The target is a nucleotidyltransferase domain-containing protein from Gemmatimonadota.

Target sequence: MEAVGTGGRRNVTASAPITGIEDRLLEKLTGVFFAYSDLDSVILFGSRATGTASPRSDIDLATRGILSRRRLGRLKLDLEDLDIPQRCDVVALEKVRHEPLKRHIKAVGVTIYRRARVRDRETGQR

Starting minibinder sequence: QSALEQFEEVLERIKERSPEAYEELQRVLRANGGDPRKAYRAAIEVLKENKDEFDEEIMILKYLLRQNFQ

Computed backbone of the complex, before any changes:
């Protein structure tokens, strides 16, 4: 019996059902996301969301919540500093104007990170 | 909407916001006209070096590159 059945711990993001990102890679990404209190959620799109990616494929991310250009730039730098071979490209979803791109993200996008809501819910767990 | 129309919209947006970036982009596209994948990659690099104002355009070009390579 392989260790695959002992998952659970690898699923550190509550809403990441996808297979376009390996568990280890997802853990590294979410380690960065967690540090950003103004980051509400992150949506994976592009080839990794449509199942056409290779291991070398970029990681295309759309963010919600961060409205400051400087803060988004900081997030991009932190992602670049990760010890991973893939490149992350980031766009703020609130700033996407191109309708075909917006439709693509909505159609194929998978939320891989969502910040636990502190103000709206009273669970002791986040 | 066709991939060509989408690409033309990106070029028009870049031209309106930065004639300088547009001229550089045109040079790069011509220099790589024999290899569309290389041309798209070079164009994306131009946009990344000309500041973070082109996040959306970079994604559009990547999206179109993926469509053409299929």
């Amino acid at each position: 019996m392989e260790a695959v059945g002992t998952g659970g711990r690898r699923n550190v993001t509550a809403s990441a059902p996808i297979t376009g990102i390996e568990d280890r890679l997802l853990e590294k990404l979410t380690g960065v996301f967690f540090a950003y209190s103004d980051l509400d959620s992150v949506i994976l799109f592009g080839s990794r969301a449509t199942g056409t990616a290779s291991p070398r494929s970029d990681i295309d991310l759309a963010t919600r919540g961060i409205l400051s250009r400087r803060r988004l730039g900081r997030l991009k730098l932190d992602l670049e500093d990760l010890d991973i071979p893939q490149r992350c490209d980031v766009v703020a979803l609130e700033k996407v104007r191109h309708e075909p791109l917006k439709r693509h993200i909505k159609a194929v996008g998978v939320t891989i990170y969502r910040r636990a809501r502190v103000r709206d819910r009273e669970t002791g767990q986040r | 909407q066709s991939a060509l129309e989408q690409f033309e919209e990106v070029l028009e947006r870049i031209k309106e916001r930065s004639p300088e970036a547009y001229e550089e982009l045109q040079r790069v596209l011509r220099a790589n006209g024999g290899d569309p994948r290389k041309a798209y990659r070079a164009a994306i690099e131009v946009l990344k070096e000309n500041k973070d104002e082109f996040d959306e355009e970079i994604m559009i070009l990547k999206y179109l590159l993926r469509q053409n390579f299929q």

Every complex here is a computed model, and every binding outcome is a prediction rather than a measurement.

Round 1 makes the binder substitution Y63→A in helix 3, where the tyrosine rests against target H104. Under Y63→A, predicted affinity moves downward. Alanine keeps no steady contact, probably because it is too short to reach the histidine ring. The starting design remains the template, our best design so far.

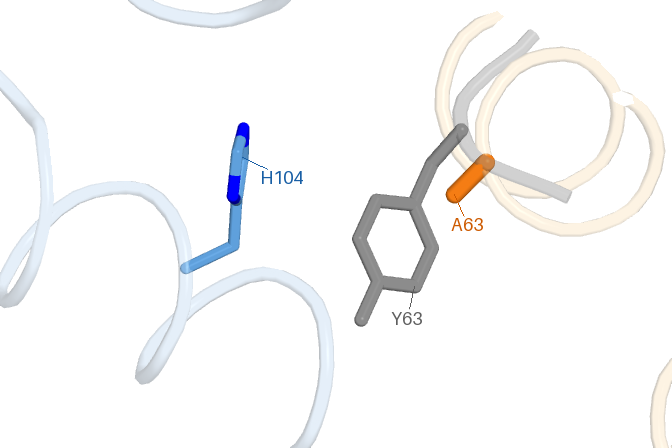
Y63→A beside target H104, with the old side chain gray, the new one orange and the target blue. These views use one predicted model apiece and draw its polar contacts as dashes; the text counts only contacts that most of the models share.

Round 2 pairs D52→E with K62→R. D52 only grazes target R69 and K76, while K62 forms salt bridges with target D58, D60 and D89. By the model's reckoning, this variant is a far weaker binder than the template. It has no reliable pose, so we cannot assign a cause, but notice that preserving charge is no guarantee.

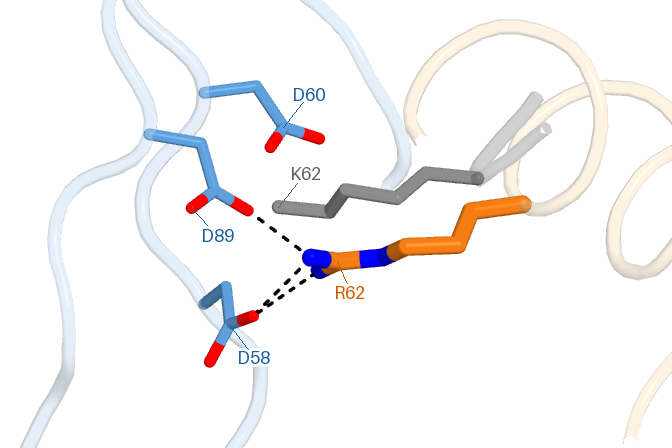
K62→R with target D58, D60 and D89.

Round 3 combines I60→P and R66→K. Binder I60 lies against target H98 and L101, and R66 pairs with target D60. The model says the pair greatly weakens the interface. Both new residues keep those partners, but binder E56 loses its hydrogen bonds to the target backbone at R97 and H98. Proline lacks a backbone NH and may distort helix 3.

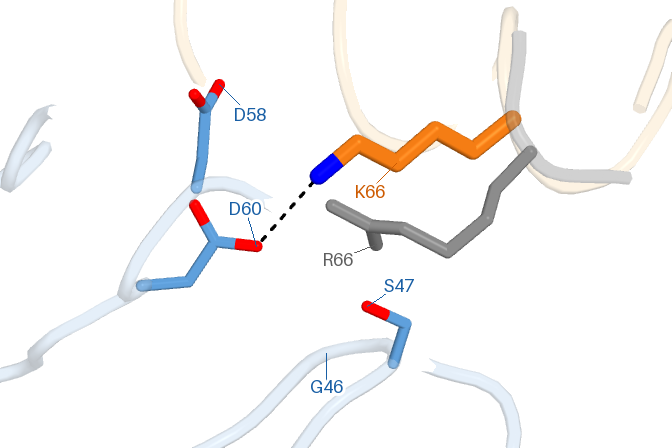
R66→K with target G46, S47, D58 and D60.

Round 4 tries E53→M and E56→Q. E53 bridges to target R69, while E56 touches target V96 and bonds to the backbone of R97 and H98. For this variant, predicted affinity declines. M53 has no lasting partner, although Q56 keeps the backbone bonds and adds one to target K95. Losing either negative charge near these basic residues could be responsible.

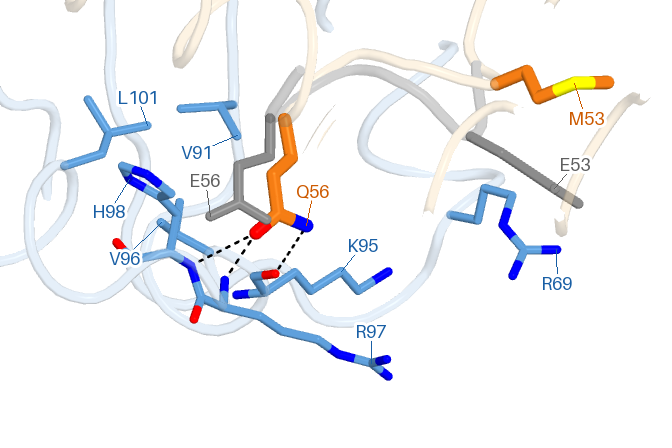
E53→M and E56→Q with target R69 and the K95–H98 loop.

Round 5 changes that backbone-binding glutamate alone, with E56→F. This is likely a major setback. The model finds no dependable pose. A phenyl ring is bulky and cannot make glutamate's hydrogen bonds, which suggests that this target loop needs a polar partner.

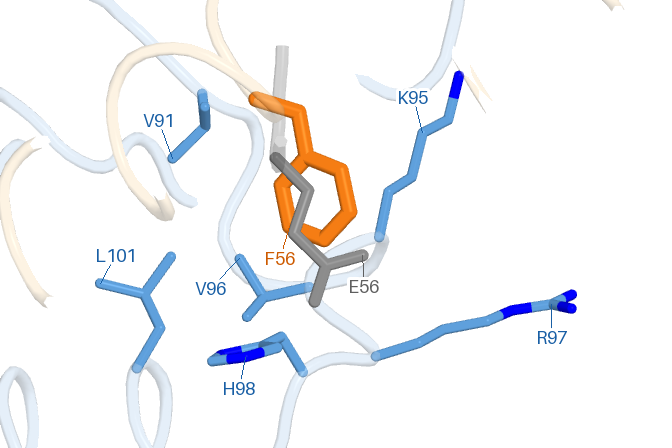
E56→F with target V96, R97 and H98.

Round 6 moves to helix 1 with R13→T. The arginine only brushes target R97 and H98. Under R13→T, computed affinity hardly moves. Threonine makes no steady contact, and binder Q6 stops packing against target H98. R13 seems to contribute little, and the template is unchanged.

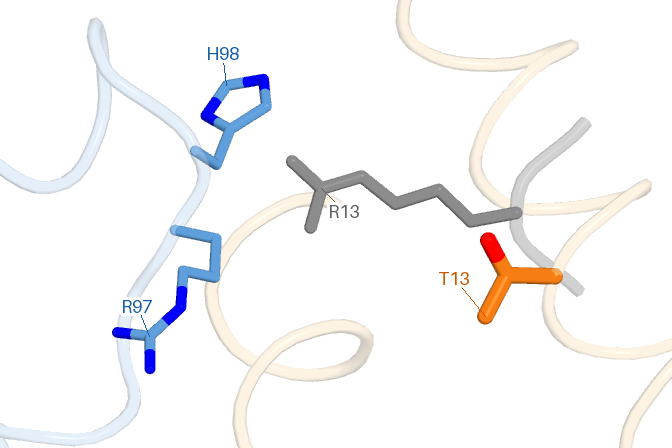
R13→T with target R97 and H98.

Round 7 introduces K48→M and D55→N. K48 pairs with target D89 but sits near the like charge of R87. D55 bridges to target K76 and touches V91. The model reckons this variant a much weaker binder than the template. M48 leans on R87, N55 bonds to the backbone of target V90, and binder M59 loses target L101. The lost salt bridges may outweigh the new contacts, though we cannot separate the substitutions.

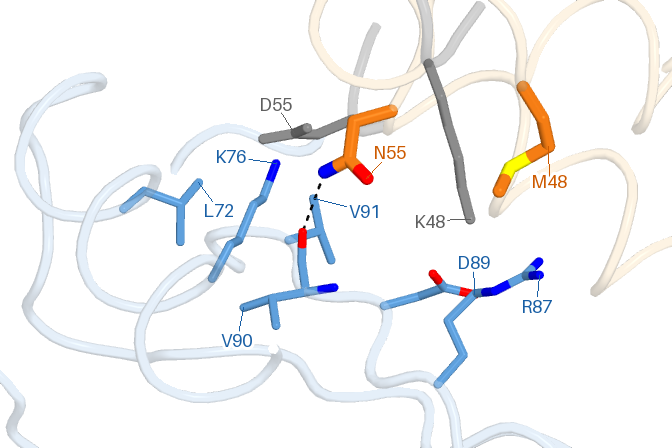
K48→M and D55→N with target K76, R87, D89 and V90.

Round 8 takes D55→A with R66→I, replacing the partners of target K76 and D60, respectively. The model says this sharply weakens the interface. A55 scarcely reaches target K76 and V90, while I66 settles against target G46. Both salt bridges are gone, and the parallel with round 7 casts suspicion on removing D55's charge.

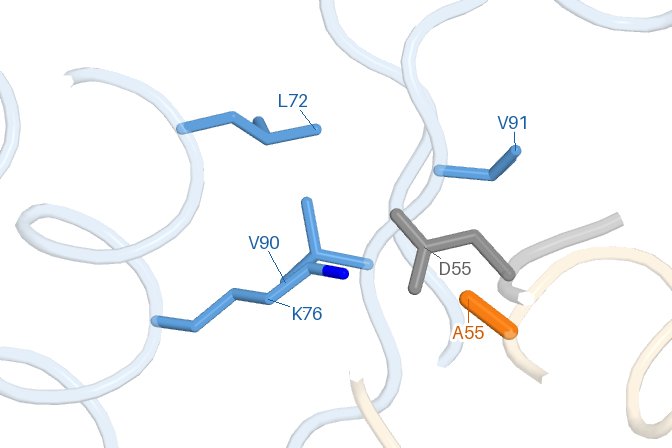
D55→A with target L72, K76, V90 and V91.

Round 9 makes K48→Y and M59→Y. K48 is the partner of target D89, and M59 nestles among target F45, D89, V90, V91 and L101. For this variant, modelled affinity declines steeply. Y48 touches R87 and hydrogen-bonds to D89. Y59 bonds to target H104 but leaves the strand from D89 to V91. Binder Q6 and R66 also lose their bonds to the target, so the rigid rings may shift the whole binder.

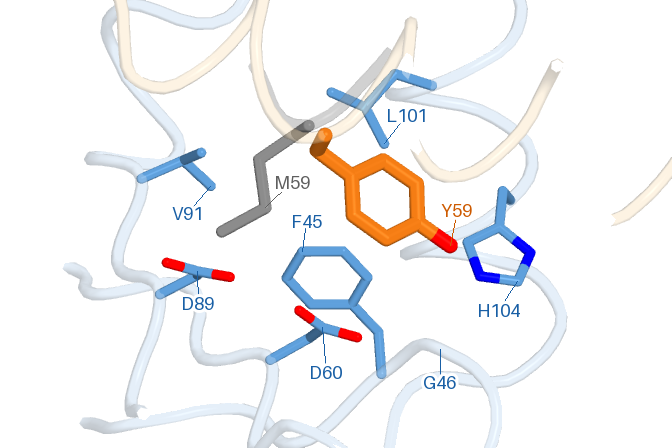
M59→Y with target F45, D89, V91, L101 and H104.

Round 10 combines R13→H, at the fringe of target R97 and H98, with K48→N, beside target R87 and D89. The pair is likely a large setback. No trustworthy pose emerges to explain it. Position 13 has already tolerated threonine, making N48 the more plausible culprit, but histidine is not cleared.

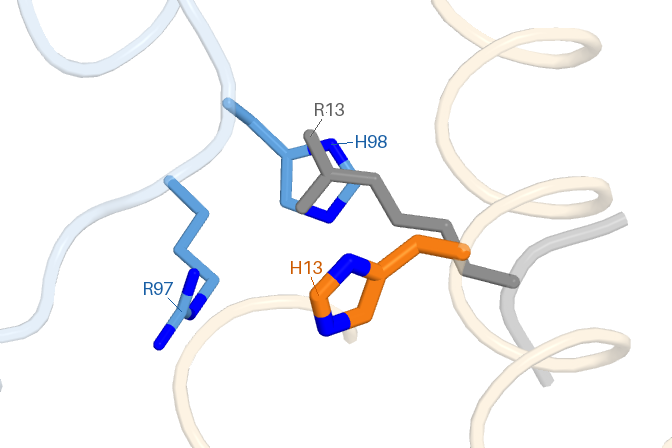
R13→H with target R97 and H98.

Round 11 tries Q1→P at the binder's N-terminus, where glutamine barely reaches target P100. Under Q1→P, predicted affinity moves upward. The new proline packs against P100, plausibly adding a small nonpolar contact where its rigid ring has no helix to interrupt. This variant becomes the template.

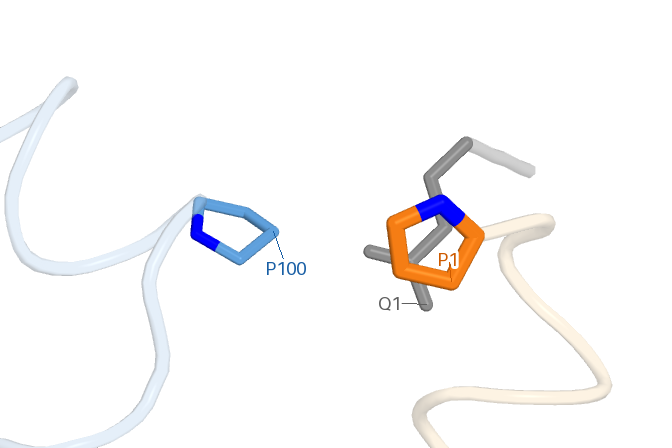
Q1→P with target P100.

Round 12 pairs K48→Q with R66→L. In the current template, K48 bridges to target D58 and D89 while lying near R87, and R66 touches target G46 and bridges to D60. By the model's reckoning, this variant is a stronger binder than the template. Q48 hydrogen-bonds to both aspartates, packs against R87 and makes a backbone hydrogen bond with it. L66 keeps the G46 contact, although binder E45 loses a salt bridge to R87. A neutral amide of this length may satisfy the acids without repelling the arginine. Neither substitution is tested alone, and both enter the template.

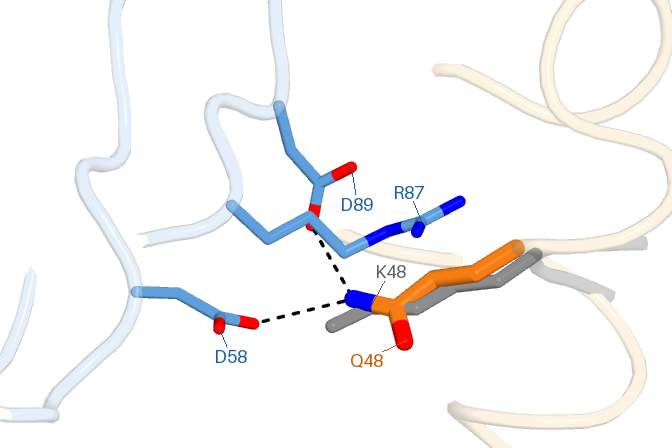
K48→Q with target D58, R87 and D89.

Round 13 makes D55→Y, replacing the aspartate that pairs with target K76 and touches V91. The model says D55→Y severely weakens the interface. Tyrosine lies against K76 without a salt bridge. Binder D52 also loses its bridge to K76, and Q48 its bond to target D58, and new bridges to target R87 and R97 evidently do not compensate. This single substitution supports the inference that position 55 needs a small, acidic side chain.

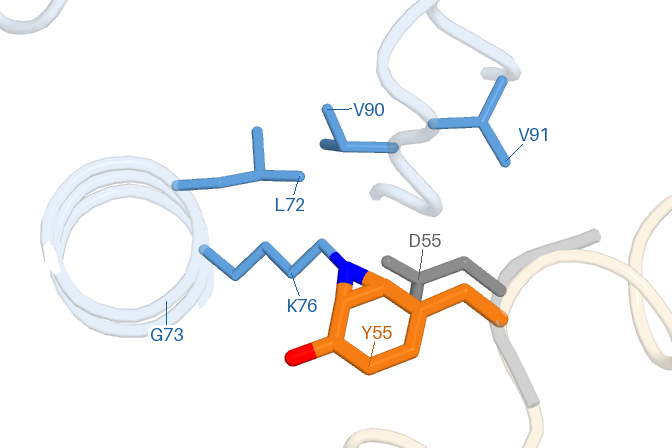
D55→Y with target L72, K76, V90 and V91.

Round 14 tests Q6→L and Y63→M. Q6 hydrogen-bonds to target H98, and Y63 now covers target P100 and H104. For this variant, predicted affinity falls a long way. L6 hardly touches H98, while M63 keeps H104 and trades P100 for L101. Both the lost hydrogen bond and the lost aromatic face may matter.

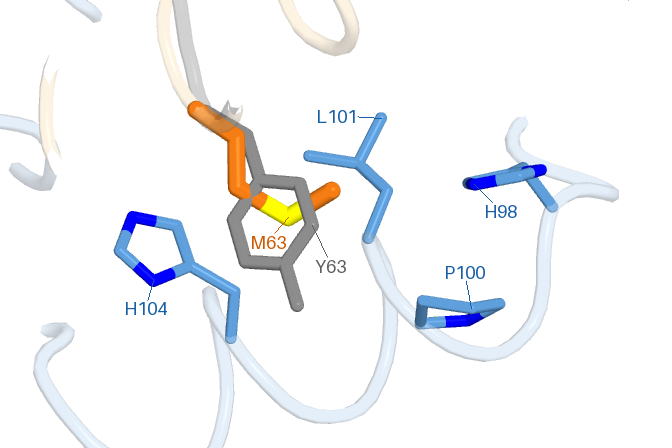
Y63→M with target H98, P100, L101 and H104.

Round 15 makes E8→Q in helix 1 and D35→N in a loop, neither in steady contact with the target. The pair is likely a wash. The amides also stay clear of the target, which probably explains the indifference, though binder E56 stops packing against target R97. The template stays.

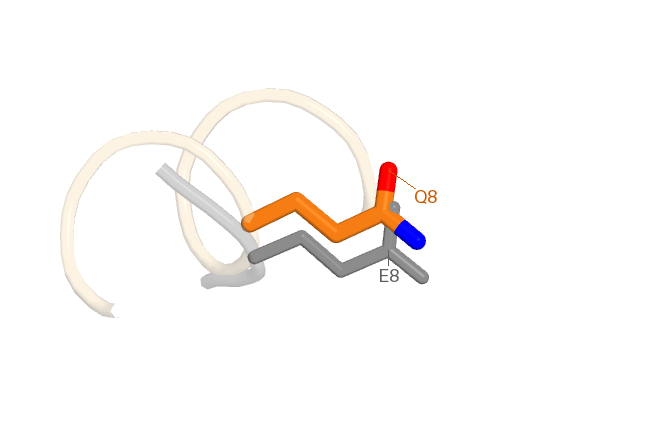
E8→Q, with no target residue near enough to draw.

Round 16 combines E56→Q and M59→A. E56 grips the target loop from V96 to H98, and M59 fills the patch around target F45, V90, V91 and L101. Under these substitutions, predicted affinity moves downward. Q56 touches V91 and V96 but makes no backbone bonds, and A59 retains only F45 and L101. Since Q56 keeps those bonds in round 4, the shrunken side chain at 59 may be loosening its neighbor too.

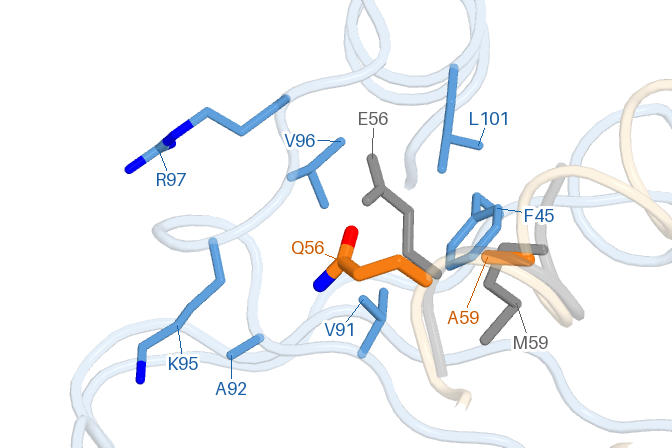
E56→Q and M59→A with target F45, V91, V96, R97 and L101.

The best design is the round 12 template, carrying Q1→P, K48→Q and R66→L. It is predicted to bind far better than the start, with a confidently modelled interface.

Final sequence: PSALEQFEEVLERIKERSPEAYEELQRVLRANGGDPRKAYRAAIEVLQENKDEFDEEIMILKYLLLQNFQ

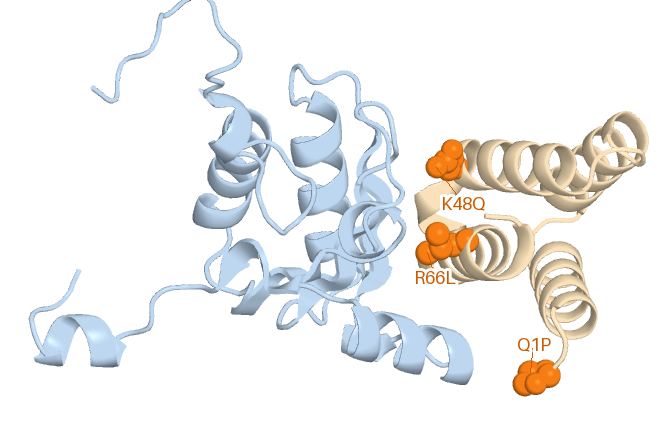
The final complex, with the target pale blue, the binder pale orange and side chains that differ from the start as orange spheres.

The predictions favor a binder whose helix 3 carries the interface. Single substitutions give the clearest evidence: keep acidic D55 against target K76, E56 hydrogen-bonded to the target backbone at R97 and H98, and aromatic Y63 against target H104, and give target P100 a proline at binder position 1.

Paired substitutions suggest, less firmly, a flexible, nonpolar M59 for the target patch around F45, V91 and L101, and K62 for target D58, D60 and D89. They also favor neutral, polar Q48 beside target R87 and D89, together with L66 at target G46, and hydrogen-bonding Q6 at target H98. The models argue against rings at binder positions 55 and 56, truncating 63 and, more tentatively, resizing 59 or placing proline within helix 3.